This site poses a mixed chemical problem: greasy and charged side chains lie close together, and a binder must cover the former without burying the latter unpartnered. The target is leucine-rich repeat LGI family member 4-like from Passeriformes, possibly a single domain, and the binder is an antibody Fv. All structures and binding effects here are computed, not measured.

Target: MAPLLLFWGLLAASGGVPAFGGVPIFGGVPKGGVACPGGCDCDRTNARCRGGAGGVPRGLPPRLATLSLLRWDIEALPQGSFRHLPALTLLLVASGRLGSVGDGAFEGLGALEYLFIEDSQLGSLPPAALRGLRGLQFLSLADNRLESLPRGLFQDLPSLGHLCVTAGT

Starting binder: VH: QVQLVESGGGVVQPGRSLRLSCAASGFTLSMFNMHWVRQTPDRGLEWVAIIPFYLIMKFYADSVKGRFTISRDNYKNTLYLQMNSLRAEDTAVYFCARNPKNSLSSLEIKYWGQGTLVTVSS VL: DIQMTQSPSTLSASVGDRVTITCRASQSVYNSLAWYQQKPGKAPKLLIYKASTLQTGVPSRFSGSGSGTEFTLTISGLQPDDFVTYYCLQSDDGLTFGQGTKVEIK

Predicted structure:
Amino acid sequence: MAPLLLFWGLLAASGGVPAFGGVPIFGGVPKGGVACPGGCDCDRTNARCRGGAGGVPRGLPPRLATLSLLRWDIEALPQGSFRHLPALTLLLVASGRLGSVGDGAFEGLGALEYLFIEDSQLGSLPPAALRGLRGLQFLSLADNRLESLPRGLFQDLPSLGHLCVTAGT
Amino acid sequence: QVQLVESGGGVVQPGRSLRLSCAASGFTLSMFNMHWVRQTPDRGLEWVAIIPFYLIMKFYADSVKGRFTISRDNYKNTLYLQMNSLRAEDTAVYFCARNPKNSLSSLEIKYWGQGTLVTVSS
Amino acid sequence: DIQMTQSPSTLSASVGDRVTITCRASQSVYNSLAWYQQKPGKAPKLLIYKASTLQTGVPSRFSGSGSGTEFTLTISGLQPDDFVTYYCLQSDDGLTFGQGTKVEIK
């Protein structure tokens, strides 16, 4: 397994400036606008879920573009964990106890441009963890327990222009 | 060597406009969440606006929504605050500010400029 | 909106004293709380983040504690340069500062 590849210089990407999406991490999602699972605040395209449990929330708006899971009790993301949300462009999973991500965990997220798995307990990623994310432009794995990334993890990510990984902190 | 230098403050009449600039050096501005924060002796520190690094979407305090616009020029590595329809309560020192890293899970502010004074008075 | 109530507004103390400043949030902000020091005419300086983590380069006489809705900044052994203003910041839902605490020499 190759050692962790860390660029402290940020990758400059010609198409790296995001064009759209919500801001699920900042707040400002109106409460009570649409049907929304407990622990989440939703509008038709954005959901911000904090401090809940029960795995990836069900009952979210079907055309959800942004999802933020903050301090959400998820230990693992098996294959296809987000198939019920095919329109997602931004996914944030942070500040919880996520320890593993399976091969194909994000299958069905062909529109995903931004993936943040931050401040969590990931120790490794399998080689096909990011399978199907052809449109992915930004990946953050900051503040995890990663010591290395598998060979070929980025093999089929033609749009990836930015990578953030924190080593050893 | 992160540096943030604000300019463009001054005295203006109510209802007028003013544009603040923040020249950034030591980092690529488009790669970080950038904020404007203002301060008065009476009300202390008040967050004003954010432009997240991954989005062109912008968010504002309710007190300035519809009147202020945060923006950036990646070529000049400069952040802007366009302030329209200024009111007396907008009188403050305005700081440009940056988070410690390009992360979405931690939004505390670490880097600040020296501030620029805006005075709105008749 | 999360409101932050900081107390006291003003605190009188002597060099060498141990002082505490508190912030109370209107709802849980978990550990998303930072403490700032501000000298007159200067920008705020980050002291503590995530409630209790000391920022690199900040003297160990500063410490933070608390979680949820109640947080404390403690300064053990006040130095002459510490007689300035302190602010808390929550960043769990939007950003909200406390109104500040001015530490004055007795």
């Amino acid at each position: 397994m190759a050692p962790l590849l860390l660029f402290w210089g940020l990758l400059a990407a010609s198409g790296g400036v995001p064009a759209f999406g919500g801001v699920p991490i900042f707040g400002g999602v109106p409460k009570g606008g649409v049907a929304c699972p407990g622990g989440c605040d939703c509008d038709r395209t954005n959901a911000r879920c904090r401090g809940g449990a029960g795995g990836v929330p069900r009952g979210l708006p079907p055309r959800l573009a942004t999802l933020s899971l903050l301090r959400w009790d998820i230990e693992a993301l098996p294959q296809g964990s987000f198939r019920h949300l095919p329109a997602l462009t931004l996914l944030l999973v942070a500040s919880g106890r996520l320890g593993s991500v399976g091969d194909g965990a994000f299958e069905g997220l062909g529109a995903l441009e931004y993936l943040f798995i931050e401040d969590s307990q990931l120790g490794s990623l399998p080689p096909a963890a990011l399978r199907g994310l052809r449109g992915l432009q930004f990946l953050s794995l900051a503040d995890n327990r990663l010591e290395s990334l598998p060979r070929g993890l980025f093999q089929d990510l033609p749009s990836l222009g930015h990578l953030c990984v924190t080593a050893g902190t | 060597q992160v540096q943030l230098v604000e300019s463009g403050g001054g005295v203006v009449q109510p209802g007028r406009s003013l544009r603040l600039s923040c020249a950034a050096s030591g980092f690529t501005l488009s790669m970080f969440n950038m904020h404007w924060v203002r301060q008065t002796p009476d009300r202390g520190l008040e967050w004003v606006a954010i432009i997240p690094f991954y989005l062109i979407m912008k968010f504002y305090a309710d007190s300035v929504k519809g009147r202020f616009t945060i923006s950036r020029d990646n070529y000049k590595n400069t952040l802007y605050l366009q302030m329209n329809s200024l009111r007396a309560e907008d009188t403050a020192v305005y700081f440009c500010a940056r988070n410690p890293k390009n992360s979405l899970s931690s939004l505390e502010i670490k880097y600040w400029g020296q501030g620029t004074l805006v005075t709105v008075s008749s | 909106d999360i409101q932050m109530t900081q107390s006291p507004s003003t605190l009188s103390a002597s060099v060498g004293d141990r002082v505490t400043i508190t912030c109370r949030a209107s709802q849980s902000v978990y550990n998303s709380l930072a403490w700032y020091q501000q000298k007159p005419g200067k920008a705020p300086k980050l002291l503590i983040y995530k409630a209790s983590t000391l920022q690199t380069g900040v003297p160990s006489r500063f410490s933070g504690s608390g979680s949820g809705t109640e947080f404390t900044l403690t300064i053990s052994g006040l130095q002459p340069d510490d007689f300035v203003t302190y602010y808390c910041l929550q960043s769990d839902d939007g950003l909200t500062f406390g109104q500040g605490t001015k530490v004055e020499i007795k």

Numbering is sequential along each chain. Binder residues and replacements are marked VH or VL; unmarked residues are the target's. The starting design is the first running best.

Problem: VH L55 grazes F20, VH N102 grazes E118 and C164, and VL G94 hydrogen-bonds to F26, backbone to backbone. What does VH L55I + VH N102R + VL G94L do?

Solution: The predicted effect is neutral, so the running best stays. The new side chains meet Y114, C164 and F26/G27 respectively, but the binder shifts and VL D93 loses its R48 salt bridge, perhaps cancelling the benefit.

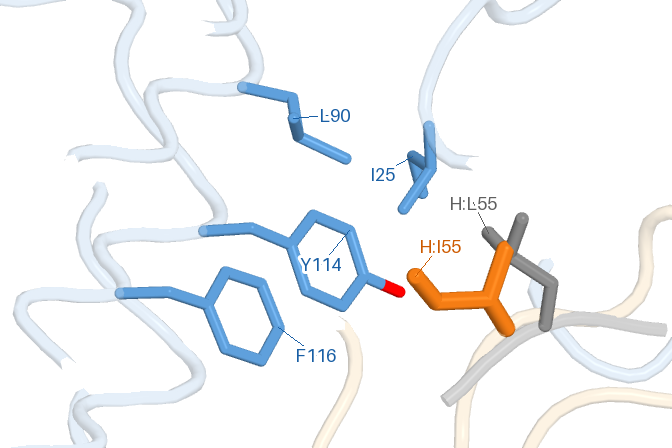
VH L55I near Y114 and F116, with the old side chain gray, the new orange and target residues blue. These views use one predicted model apiece and draw its polar contacts as dashes; a bond that most other predictions lack is treated as absent in the text.

Problem: VL S32 brushes R71, and VL G94 bonds to the F26 backbone. How does VL S32G + VL G94N fare?

Solution: The modelled interface deteriorates. VL G32 has no steady partner, while VL N94 bonds to the G27 backbone instead. The accompanying shift separates VH F53 from F116, which may contribute.

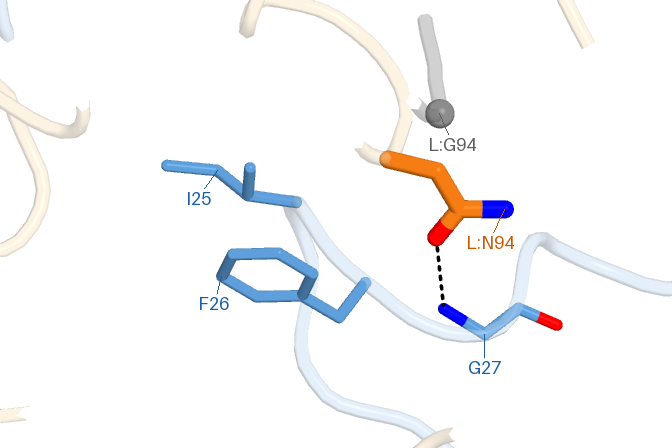
VL G94N beside F26 and G27.

Problem: VH N102 skims E118 and C164, while VH S103 hydrogen-bonds to E118. What follows from VH N102R + VH S103T?

Solution: A predicted gain makes this the running best. VH R102 only skims A142, C164 and T166, and VH T103 rests against E118. The benefit may come from a shift that settles VL Y30 and VL D92 against R50.

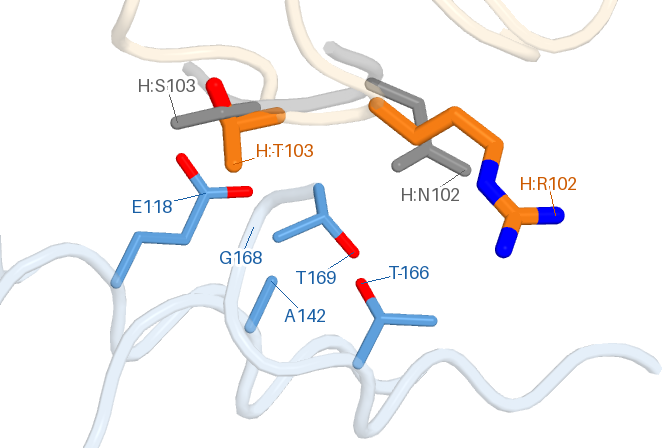
VH N102R + VH S103T near E118, A142 and T166.

Problem: Neither VH I56 nor VH S106 now touches the target steadily. Does VH I56D + VH S106G matter?

Solution: The prediction hardly moves, and neither replacement is kept. Both positions remain unengaged, which probably explains their tolerance.

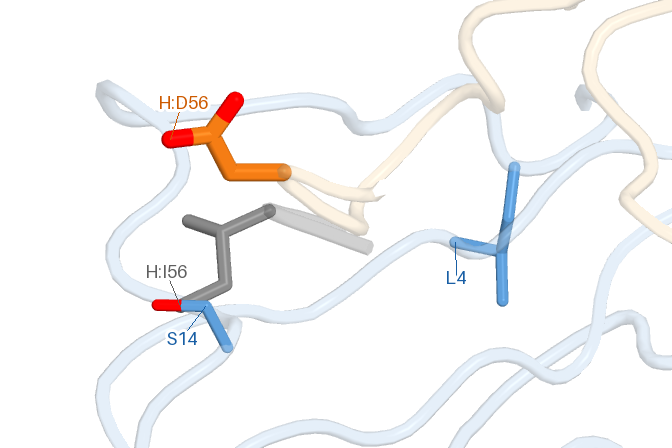
VH I56D with L4 and S14.

Problem: VH M57 lies against V23, and VL Y30 covers R50, G51 and R71. What about VH M57D + VL Y30N?

Solution: The predicted effect is negative. VH D57 meets G21 instead, and VL N30 retains only R71. These small polar side chains probably cover too little surface, and VH Y54 also leaves F138 and H162.

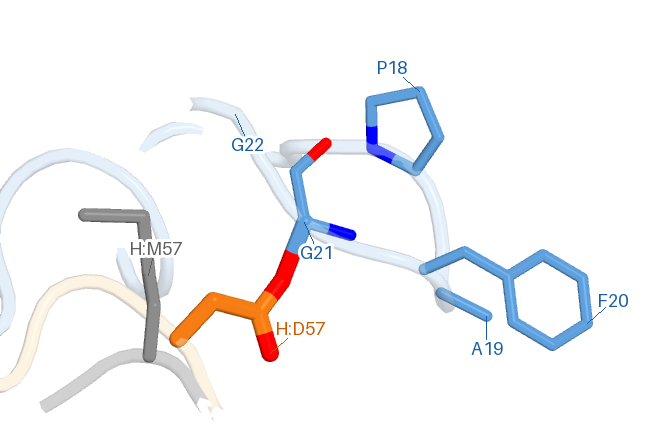
VH M57D near F20, G21 and G22.

Problem: VH L104 touches I25 and F116, it and VH S105 hydrogen-bond to E118, and VL D92 forms salt bridges with R50 and R71. What does VH L104F + VH S105D + VL D92S bring?

Solution: The predicted loss is large. No reliable binding arrangement emerges, so new contacts cannot be read. Putting an acid beside E118 while removing one from the arginines is plausibly costly.

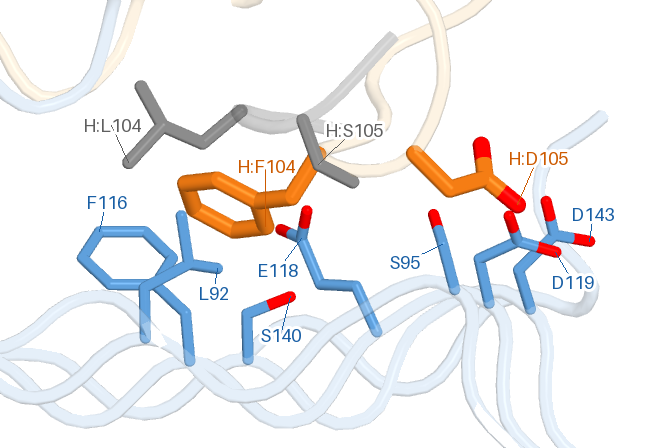
VH L104F + VH S105D near F116, E118 and D119, overlaid on the earlier design's pose.

Problem: VH F53 contacts F116, F138 and C164, VH S105 bonds to E118, and VL D93 sits near the like-charged D41. How does VH F53N + VH S105T + VL D93K fare?

Solution: The modelled interface deteriorates. VH N53 merely brushes F138, VH T105 trades E118 for D119, and VL K93 grazes R48 and R50. Lost hydrophobic cover and a positive charge near arginines are both suspects.

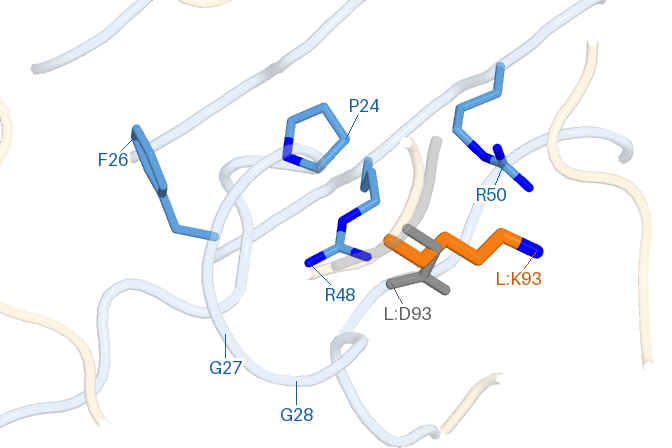
VL D93K near P24, R48 and R50.

Problem: VH L104 nestles against I25 and F116, and VL S32 now hydrogen-bonds to R71. What comes of VH L104F + VL S32F?

Solution: The result is a predicted loss. VH F104 keeps its contacts and adds L92, while VL F32 leans on R71 without the bond. The added bulk may displace the binder, since VL Y30 leaves R50 and G51.

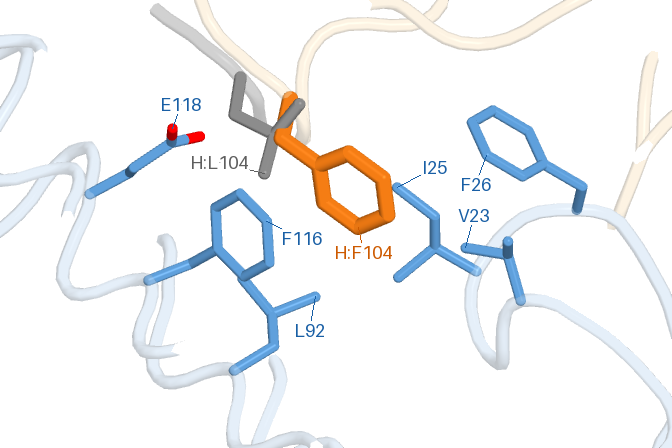
VH L104F among I25, L92 and F116.

Problem: VH F53 covers F116, F138 and C164, VH M57 meets V23, and VH R102 skims A142, C164 and T166. What does VH F53N + VH M57I + VH R102F do?

Solution: The predicted effect is negative. VH F102 sits more snugly and VH I57 reaches F20, but VH N53 only grazes F138. Losing that cover, along with the salt bridge from VL K50 to D119, probably outweighs the additions.

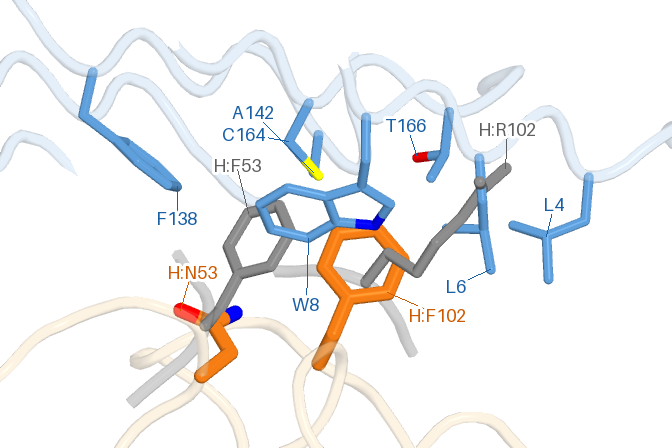
VH R102F + VH F53N near F138, A142 and C164.

Problem: VH I50 touches F26, while VH I56 has no steady partner. How does VH I50F + VH I56V compare?

Solution: The modelled interface is about as good, and the running best stands. VH F50 still meets F26 and VH V56 finds L11, suggesting that either spot accommodates another hydrophobic shape.

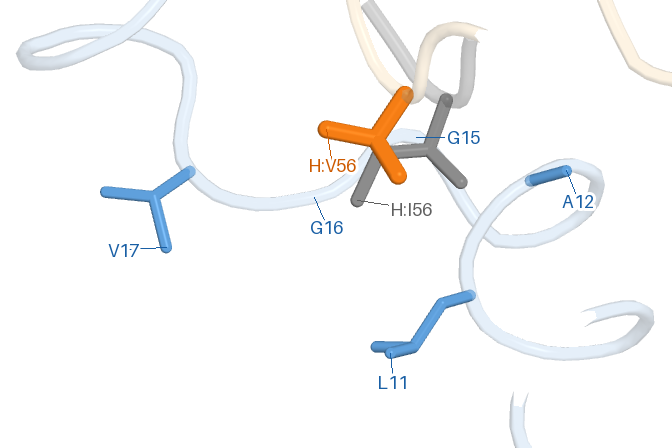
VH I56V near L11 and A12.

Problem: VH F53 rests on F116, F138 and C164, VH M57 on V23, and VL Y30 on R50, G51 and R71. What follows from VH F53D + VH M57R + VL Y30L?

Solution: The modelled interface deteriorates sharply. VH D53 loses steady contact, VH R57 just reaches V17 and G28, and VL L30 keeps only R71. Charges likely suit the two greasy patches poorly, and leucine lacks a ring's broad face.

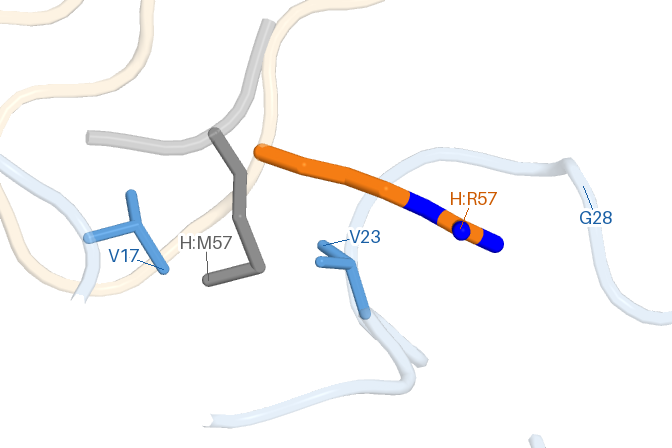
VH M57R near V17, V23 and G28.

Problem: VH I50 meets F26, and VL D92 pairs with R50 and R71. What about VH I50T + VL D92Q?

Solution: A loss is predicted. VH T50 still touches F26, but VL Q92 offers only a hydrogen bond to R71. The missing negative charge is the likelier cause.

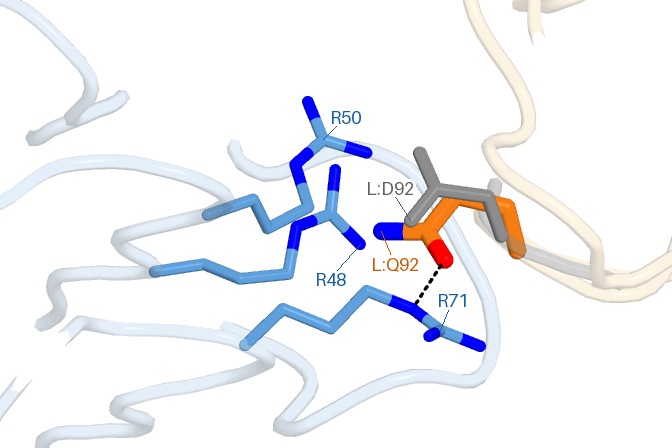
VL D92Q with R48, R50 and R71.

Problem: VH I50 contacts F26, while VL Y30 and VL D92 both engage R50 and R71. What does VH I50Y + VL Y30S + VL D92N bring?

Solution: The predicted effect is strongly negative. VH Y50 keeps F26, VL S30 scarcely reaches R71, and VL N92 makes hydrogen bonds without salt bridges. Removing ring and charge together probably leaves the arginines poorly held.

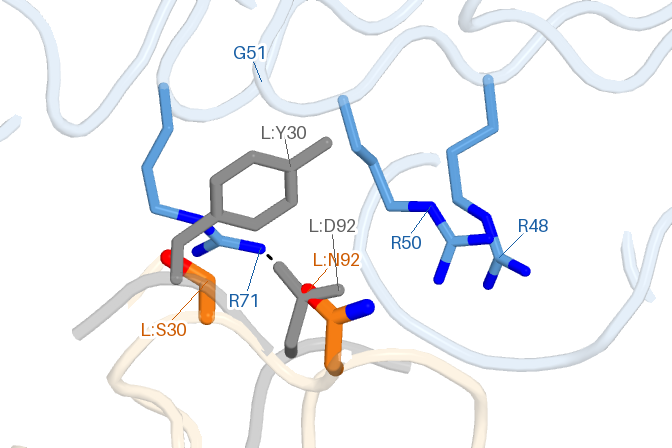
VL D92N + VL Y30S near R50, G51 and R71.

Problem: VH I56 lacks a steady partner, and VL Y30 covers R50, G51 and R71 while bonding to the R50 backbone. How does VH I56D + VL Y30F fare?

Solution: The modelled interface improves, giving a new running best. VL F30 keeps the cover without the bond, VH D56 touches L11, and VH Y54 gains a hydrogen bond to H162. Since VH I56D was in a neutral variant earlier, VL Y30F may matter more, though it is never tried alone.

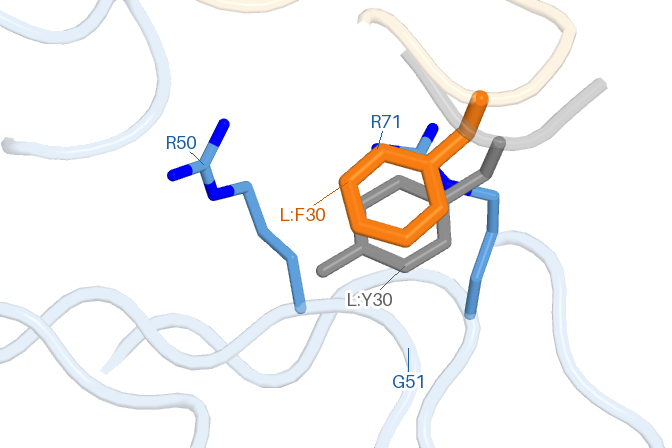
VL Y30F with R50, G51 and R71.

Problem: VH F53 contacts F116, F138 and C164, VH L55 now contacts L90, Y114 and F116, and VH L107 meets F26. What does VH F53L + VH L55I + VH L107V do?

Solution: The predicted effect is positive, and this variant becomes the running best. VH L53 keeps F138, VH I55 keeps Y114, and VH V107 keeps F26. All remain hydrophobic, but the reduced contacts do not explain the gain.

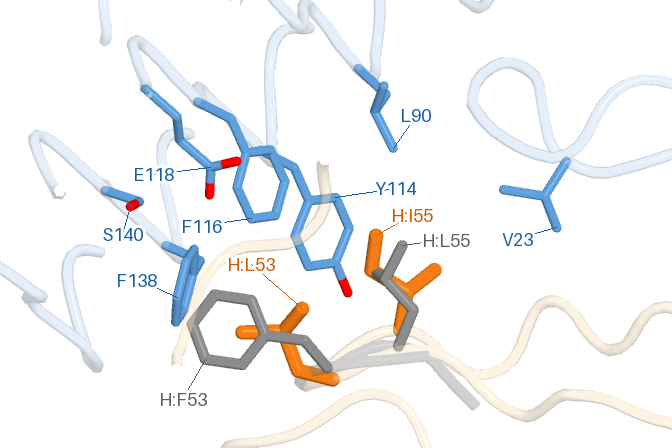
VH L55I + VH F53L near Y114, F116 and F138.

Problem: VL D92 pairs with R50 and R71, while VL D93 bonds to the G28 backbone near D41. What comes of VL D92S + VL D93G?

Solution: The outcome is a predicted loss. VL S92 hydrogen-bonds to R50, and VL G93 brushes G27, R48 and R50. Any relief of repulsion from D41 apparently cannot repay the lost salt bridges.

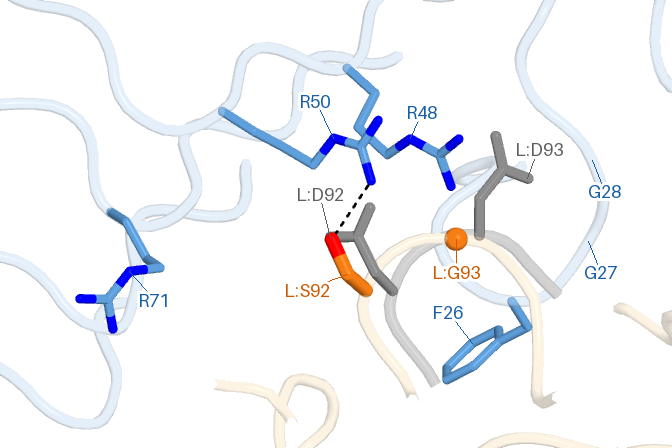
VL D92S + VL D93G near G28, R50 and R71.

Problem: VH K58 grazes V23, and VH S105 bonds to E118 through both backbone and side chain. How does VH K58Y + VH S105A compare?

Solution: The prediction is essentially unchanged, so neither is kept. VH Y58 meets F20 and bonds to the V23 backbone, while VH A105 retains the backbone bond to E118. The serine hydroxyl may be dispensable, or its loss offset.

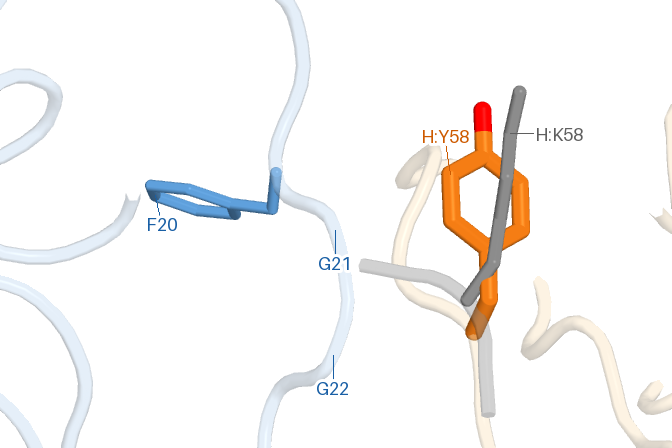
VH K58Y beside F20, G21 and G22.

The overall best, predicted to be far better than the start, carries VH F53L + VH L55I + VH I56D + VH N102R + VH S103T + VH L107V + VL Y30F.

Final binder: VH: QVQLVESGGGVVQPGRSLRLSCAASGFTLSMFNMHWVRQTPDRGLEWVAIIPLYIDMKFYADSVKGRFTISRDNYKNTLYLQMNSLRAEDTAVYFCARNPKRTLSSVEIKYWGQGTLVTVSS VL: DIQMTQSPSTLSASVGDRVTITCRASQSVFNSLAWYQQKPGKAPKLLIYKASTLQTGVPSRFSGSGSGTEFTLTISGLQPDDFVTYYCLQSDDGLTFGQGTKVEIK

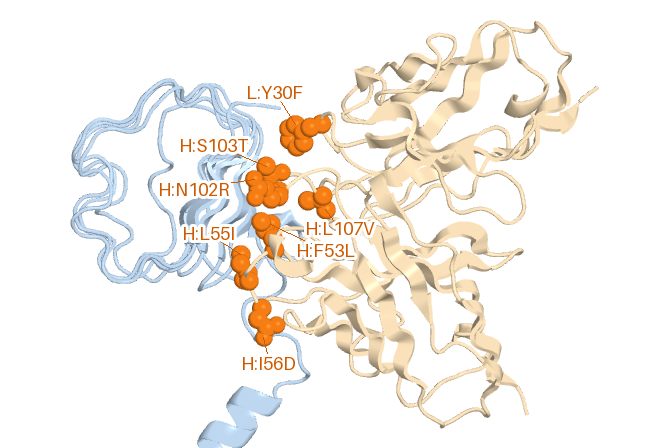
The final complex, with the target pale blue, the binder pale orange and side chains that differ from the start as orange spheres.

The predictions favor hydrophobic cover over I25, F26 and F116, supplied by VH I50, F59, L104 and V107, and over Y114 and F138, supplied by VH L53, Y54 and I55. E118 takes backbone hydrogen bonds from VH 104 and 105, while VH K101 and VL K50 pair with D143 and D119. At R50 and R71, the predictions favor an aromatic ring at VL 30 and an acid at VL 92.

They argue against neutralizing VL D92, dropping the ring at VL 30, placing polar residues at VH 53 or charges at VH 57, and enlarging VH L104 to phenylalanine. Each of these comes alongside other replacements, so individual blame remains an inference.